Side-chain swaps in a minibinder against a Chryseobacterium nuclear transport factor 2 family protein

A β-sheet face that mixes aromatic and aliphatic side chains with polar and charged ones poses a double problem: a binder must cover the nonpolar surface while leaving the polar groups with partners or access to water. The site on this nuclear transport factor 2 family protein from Chryseobacterium was such a face, and a 90-residue helical minibinder was set against it. All structures and binding changes described here are computational predictions, not experimental observations.

Target sequence: MSFFLFIFISVSSQQHVQTDSKEIFTNEFFSNKRVHYILKDYLKKDKITIFDKDSLITDKPLNYSNARITLAIDNKLSNADLFVQYYILNPDLAYVSLWGGISAISFTFAKKGGKWIFFDYSIRETR

Starting binder sequence: SLKELMKKFGVPELDDQLQNILEDAKYAKSKLKKLDKDSESYKLYKKLFKALKKAFKKVFKKAYKKKHGKISKKNKKKIDKSIDDIFDAI

Predicted starting complex, target first:
């Protein structure tokens, strides 16, 4: 019985196979150093909030924090720095569009060798 | 144009979301014009352009359904063609 429970625990520890691709990309996006530097430069701040009204990027609140940035997202923020406009998640392409009030910033990732790699970003004014 | 599309199908302008998708599509198209068709970058921008068009269709049809209810098969084809024409003109 004990060996069966340990084997079952090992199978459970591989639950990233059960995690949908949405969570995998979301973790990469929020931990990505290039995303951090770009957003900090875009907003001129280190504590950044994102309103995801329709839970497009994540189904639950997420807060990423390290020594250089705090990046939070949920669907209940009434006063956020950024607003999720659009989100694409395909098997080998991801695209995140965020609105900042007077402009939009978008990020493109490509999946190469099983990993999400930053490909490009773009900032465009909305007038 | 986007405004003509909105008027044609009686859908209120979905303000910046649809316009931002079009601007991203124009950006991707401008890259495609300069890149070697065999390059990995060309392939990725081409995938992005196609994904943006699909995204535009999805967002537009959601707004159409919200305003008018279910989309008839005939109107779905008209919407898809009108959006294809917009993206082809980029």
């Amino acid at each position: 019985m004990s060996f069966f429970l340990f084997i079952f625990i090992s199978v459970s520890s591989q639950q990233h196979v059960q995690t949908d691709s949405k969570e995998i990309f979301t973790n990469e996006f929020f931990s990505n150093k290039r995303v951090h530097y770009i957003l900090k430069d875009y907003l001129k701040k280190d504590k950044i909030t994102i309103f995801d009204k329709d839970s497009l990027i994540t189904d639950k609140p997420l807060n990423y924090s390290n020594a250089r940035i705090t990046l939070a997202i949920d669907n209940k923020l009434s006063n956020a720095d950024l607003f999720v406009q659009y989100y694409i998640l395909n098997p080998d392409l991801a695209y995140v569009s965020l609105w900042g009030g007077i402009s939009a910033i978008s990020f493109t990732f490509a999946k190469k060798g099983g990993k999400w790699i930053f490909f490009d970003y773009s900032i465009r004014e909305t007038r | 144009s986007l405004k003509e599309l909105m008027k044609k199908f009686g859908v209120p302008e979905l303000d910046d979301q649809l316009q931002n998708i079009l601007e991203d599509a124009k950006y991707a198209k401008s890259k495609l014009k300069k890149l070697d068709k065999d390059s990995e970058s060309y392939k990725l921008y081409k995938k992005l352009f196609k994904a943006l068009k699909k995204a535009f269709k999805k967002v537009f049809k959601k707004a159409y359904k919200k305003k008018h209810g279910k989309i008839s098969k005939k109107n779905k084809k008209k919407i898809d063609k009108s959006i294809d024409d917009i993206f082809d003109a980029i």

The binder met the sheet with its second and third helices. Helix 2 made largely polar contacts with target Q85, Y95, D120 and R124, while helix 3 laid nonpolar side chains on target Y86, I88, L93, Y95, A110 and F119. Each mutant carried a single swap in the binder and was compared with the parent, meaning the best design up to that point.

The first mutant, Q19F, replaced a helix 2 glutamine that had no persistent contact with the target. Predicted binding was unchanged, and the starting design remained the parent. The phenylalanine found no lasting partner either, so its added nonpolar surface probably had nothing to bury against.

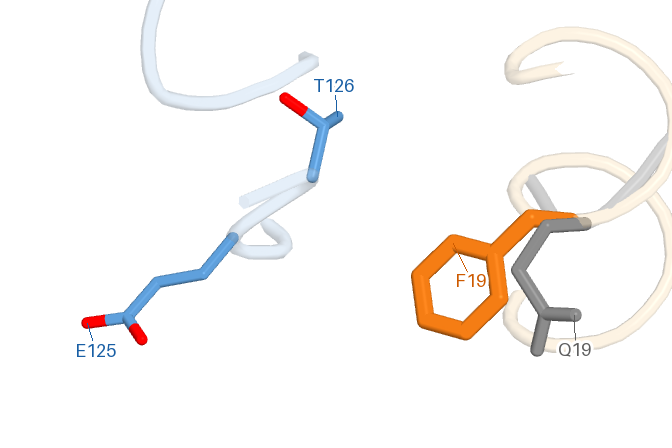
Q19F near target E125 and T126, with the old side chain in gray, the new one in orange and target residues in blue. Here and below, any dashes link polar atoms that lie close in one sampled model; the description keeps to bonds found in a majority of the models.

L44I altered a helix 3 leucine that rested on target A110 and F119. Predicted binding was improved, and this mutant became the parent. Isoleucine kept both contacts, while on helix 2 binder Q17 gained packing against target Y86 and binder N20 against target Q85. Moving the branch point toward the backbone, at equal volume, may have let the helices settle better on the sheet.

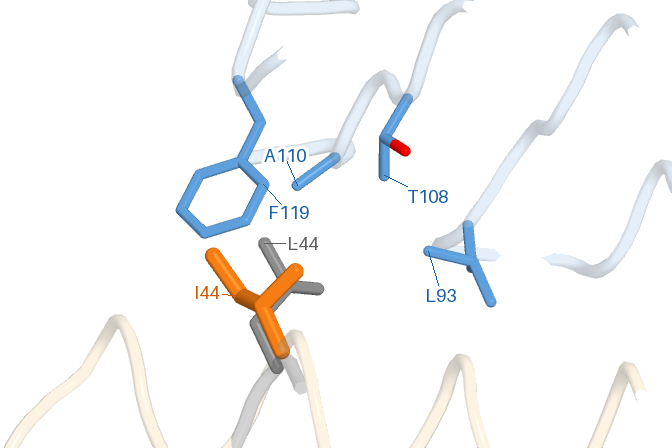
L44I with target L93, T108, A110 and F119.

K47F exchanged a helix 3 lysine that formed a salt bridge with D92, in a target loop. The swap was predicted to weaken binding greatly and was dropped. The mutant could not be placed reliably on the target, so there were no contacts to interpret, and the loss could not be assigned to the missing salt bridge.

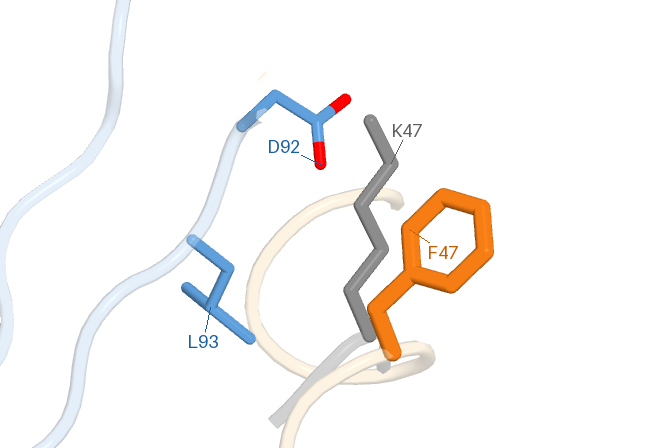
K47F beside target D92 and L93.

S41G removed the side chain of a helix 3 serine lying against target F119. The modelled interaction stayed about as strong, and the parent was kept. Glycine only grazed F119, and binder Y27 lost its hydrogen bond to target D120. Apparently these losses were minor or were offset in some way the contacts did not show.

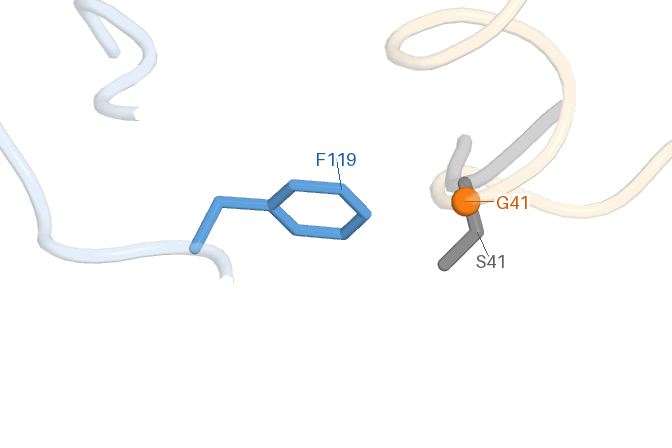
S41G next to target F119.

E40D shortened a helix 3 glutamate that both packed against target K112 and formed a salt bridge with it. Predicted binding held steady, so the swap was not adopted. Aspartate preserved the salt bridge without the packing, and binder K47 gained packing on target D92. The flexible target lysine could presumably reach a carboxylate of either length.

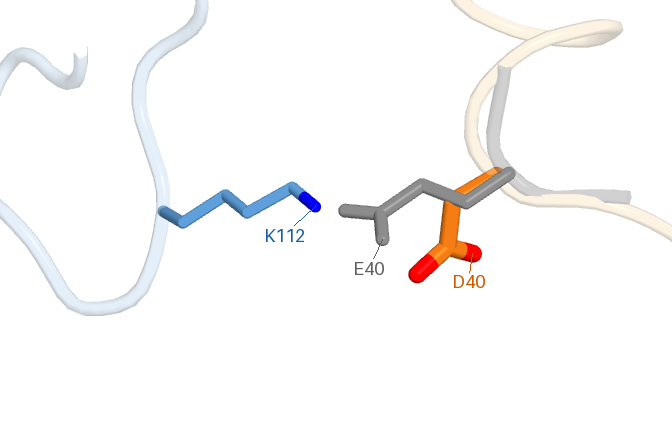
E40D opposite target K112.

I44W put tryptophan in place of the isoleucine covering target A110 and F119. The modelled interaction got much weaker, and isoleucine stayed. The indole touched both residues and extended to target K112, but binder Q17 lost its packing on target Y86. A ring this large probably disturbed the seating of the binder in a space suited to a medium aliphatic group.

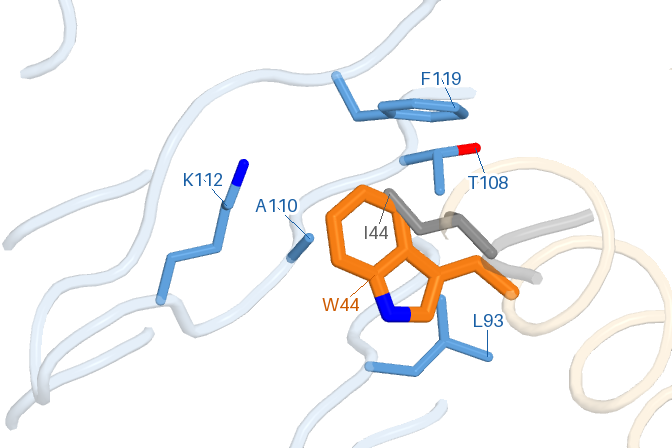
I44W among target L93, T108, A110, K112 and F119.

D24Y replaced a helix 2 aspartate that hydrogen-bonded to target Y86 and Y95, packed on Y95 and formed a salt bridge with target R124. Predicted binding was sharply reduced, and the mutant was set aside. Tyrosine instead lay against target S106 and S122 and hydrogen-bonded to T108. Binder A51 shifted from target I88 to Y95, and binder Q17 and L52 both lost target Y86. The bulky neutral ring seemed to have dismantled a compact polar network and displaced the surrounding packing.

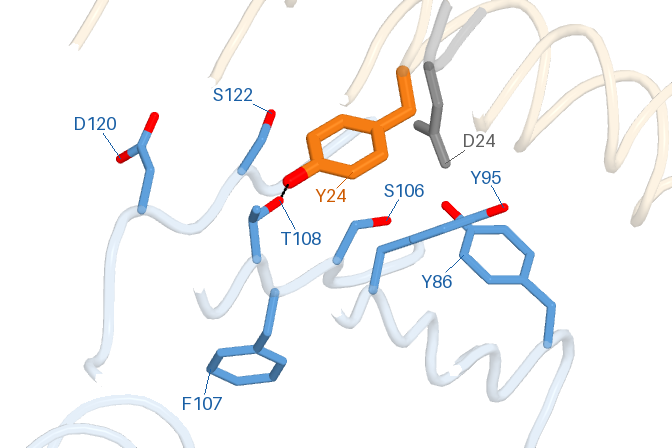
D24Y with target Y86, Y95, S106, T108 and S122.

K47Y returned to the lysine paired with target D92. This time predicted binding was essentially unchanged, and the parent stood. Tyrosine packed along target N90, D92 and L93, which showed that the model could do without the salt bridge. Its hydroxyl may have suited this polar loop better than a bare phenyl ring, although the contacts did not explain so wide a gap from K47F.

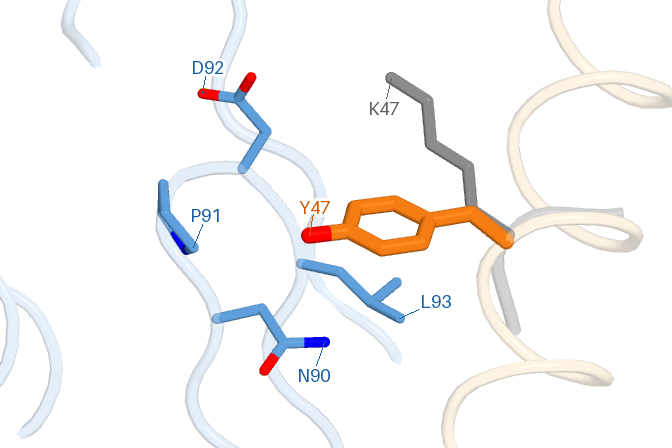
K47Y alongside target N90, D92 and L93.

N20E changed a helix 2 asparagine that hydrogen-bonded to target Q85 and packed against it. The swap was predicted to weaken binding and was not retained. Glutamate left Q85 for a salt bridge and a backbone hydrogen bond with target R124, and touched T126. Binder K47 gained packing on target D92, but binder A51 and L52 lost target I88, and L52 also lost Y86. The new ion pair may have drawn the binder away from nonpolar contacts that were worth more.

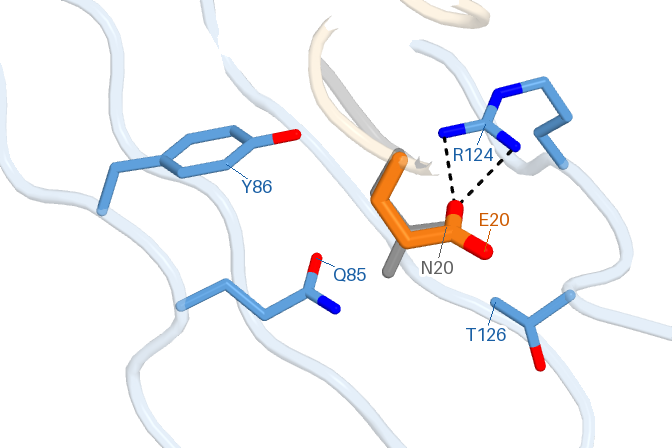
N20E with target Q85, Y86, R124 and T126.

K47L placed an aliphatic residue at the lysine that bridged to target D92. No appreciable change in binding was predicted, and lysine was kept. Leucine merely brushed target L93. Since it supplied neither a charge nor much packing, position 47 appeared to contribute little, which left the phenylalanine result unexplained.

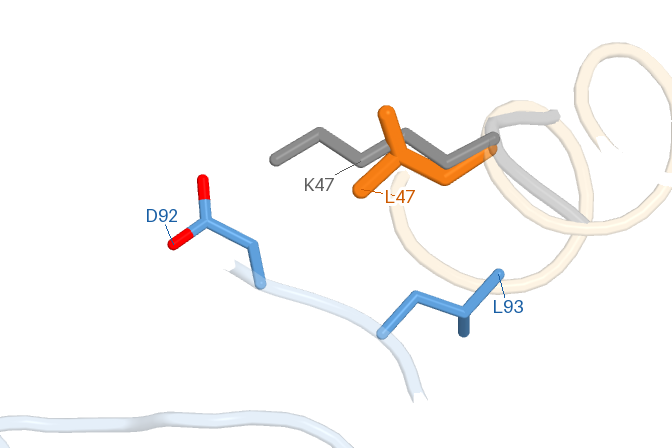
K47L near target D92 and L93.

N20I again replaced the asparagine that lay on target Q85 and hydrogen-bonded to it. The modelled interaction got stronger, and the swap joined L44I in the parent. Isoleucine gave up the hydrogen bond but stayed against Q85 and reached target A104, although binder L52 lost contact with target I88. Covering this patch with a nonpolar group was probably worth more than the polar contacts offered by asparagine or glutamate.

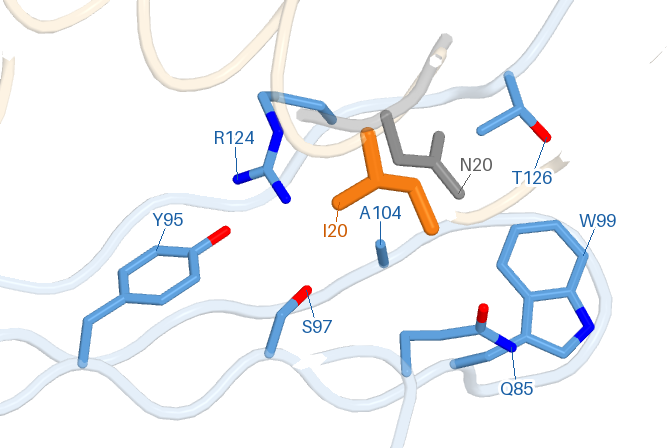
N20I with target Q85, W99, A104 and T126.

E23L swapped a helix 2 glutamate that made only glancing contact with target R124. Predicted binding was about the same, and the parent was retained. Leucine skimmed target R124, E125 and T126, while binder Y45 lost packing on target D120. Neither side chain engaged firmly, as might be expected at the rim of an interface.

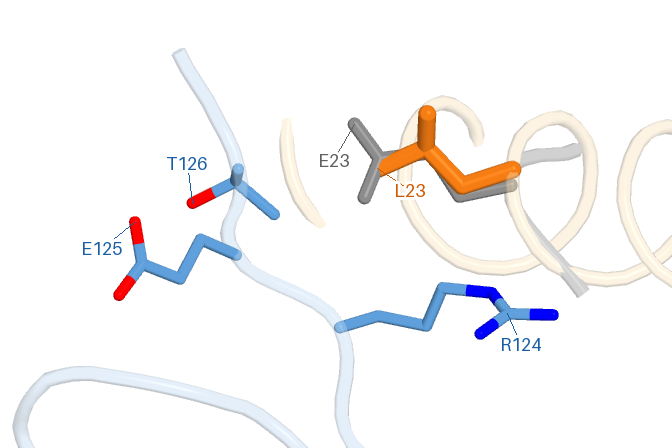
E23L beside target R124, E125 and T126.

L48I altered a helix 3 leucine seated on target L93, Y95 and T108. Predicted binding was greatly reduced, and the swap was discarded. Isoleucine touched the same residues, and the only contact lost was between binder I44 and target A110, which hardly accounted for the size of the effect. Branching near the backbone may have fitted poorly here, even though the same swap had helped one helical turn away.

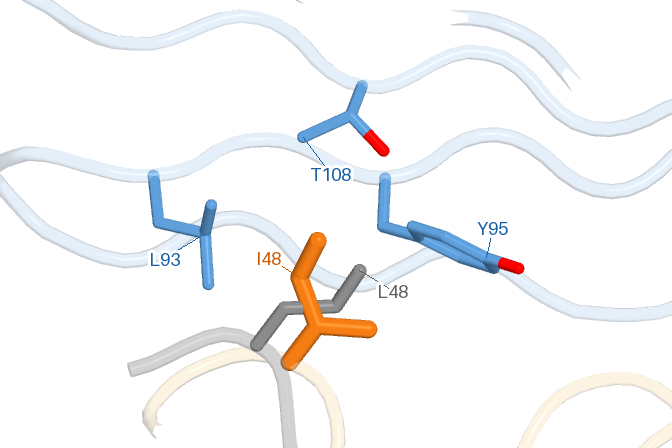
L48I against target L93, Y95 and T108.

D24E lengthened the aspartate, which in this parent hydrogen-bonded to target Y95, S106 and S122, packed on Y95 and paired with R124. The modelled interaction got weaker, so aspartate remained. Glutamate kept the salt bridge and most partners but lost the hydrogen bond to Y95. Binder I20, I21 and Y45 also lost packing on target Q85, Y86 and D120, respectively. Together with D24Y, this suggested that the site needed a short side chain and that charge alone was insufficient.

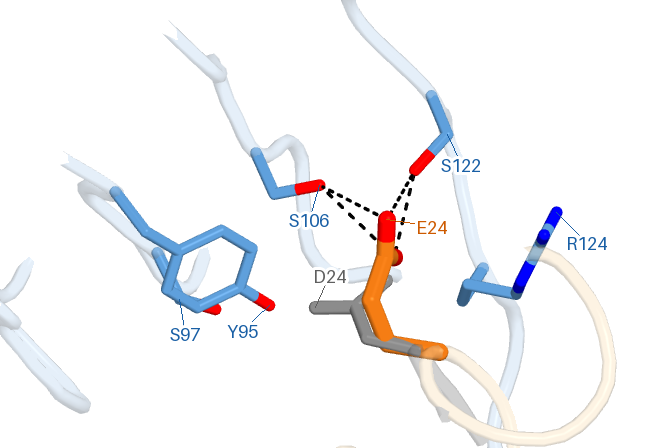
D24E among target Y95, S97, S106, S122 and R124.

D16N neutralized a helix 2 aspartate that had no stable contact with the target. The swap was predicted to strengthen binding and was carried forward with L44I/N20I. Asparagine came only lightly against target Q85 and W99, while binder E40 and Y45 lost packing on target K112 and D120. These contacts did not explain the gain, though a neutral amide may have been cheaper to desolvate than a carboxylate near the tryptophan.

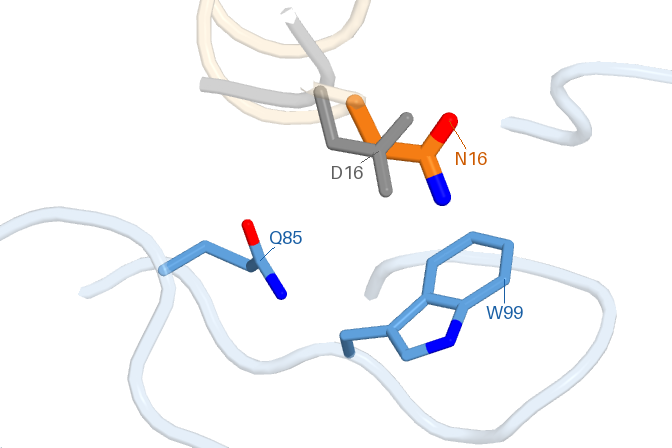
D16N near target Q85 and W99.

S41A removed the hydroxyl from the serine resting on target F119. Predicted binding was reduced, and the parent kept its serine. Alanine still packed on F119, and binder E40 regained packing on target K112, so the contacts gave no reason for the loss. A simple need for the hydroxyl was unlikely, because glycine had been tolerated in an earlier parent.

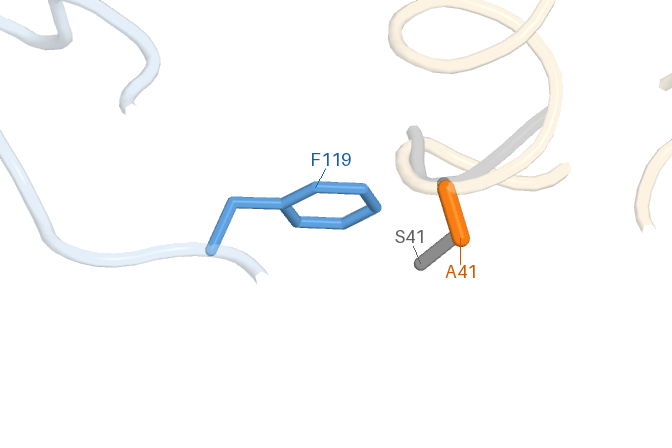
S41A next to target F119.

A55F enlarged a helix 3 alanine that sat on target Y86. The modelled interaction was little changed, and the swap was not taken up. Phenylalanine spanned target Y86 and I88, and binder I20, D24 and L52 gained contacts with Y86. However, binder I20 lost target A104, E23 lost target R124, and D24 lost its hydrogen bond to target S106. Gains around Y86 were probably cancelled by losses across the sheet.

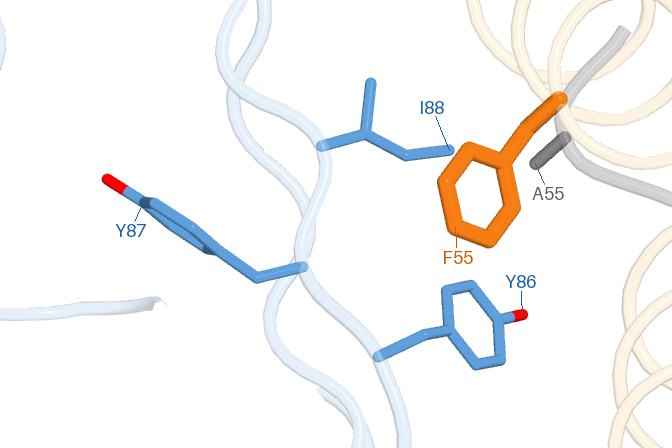
A55F with target Y86, Y87 and I88.

The best design overall was D16N/N20I/L44I. Its predicted binding was greatly improved over the starting design, and its interface was modelled with confidence.

Final binder sequence: SLKELMKKFGVPELDNQLQIILEDAKYAKSKLKKLDKDSESYKIYKKLFKALKKAFKKVFKKAYKKKHGKISKKNKKKIDKSIDDIFDAI

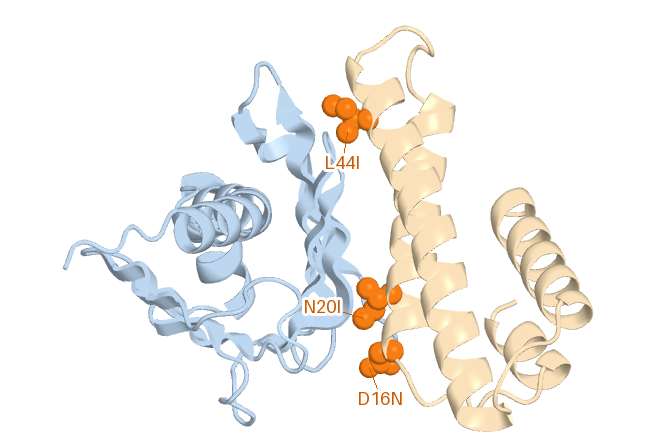
The final complex, with the target in pale blue, the binder in pale orange and the side chains that differ from the start as orange spheres.

Taken together, the predictions favored closely fitted aliphatic side chains on helix 3: isoleucine at binder position 44 over target A110 and F119, and leucine at 48 over target L93 and Y95. Binder A51, L52, A55 and V59 continued this nonpolar strip across target I88, Y95 and Y86. On helix 2 they favored a short carboxylate at 24 among target Y95, S106 and S122, a nonpolar isoleucine at 20 against target Q85 and A104, and a neutral amide at 16. Binder Q17, I21, Y27 and Y45 supplied further contacts with target Q85, Y86, F119 and D120, but were never varied.

The swaps tested at binder positions 19, 23, 40 and 55 made little predicted difference, and 47 accepted tyrosine or leucine. The predictions argued against tryptophan at 44, isoleucine at 48, larger residues at 24 and glutamate at 20, and, for unclear reasons, against phenylalanine at 47 and alanine at 41. In the model, this sheet rewarded side chains of fitting shape and length more than added bulk or new charge pairs.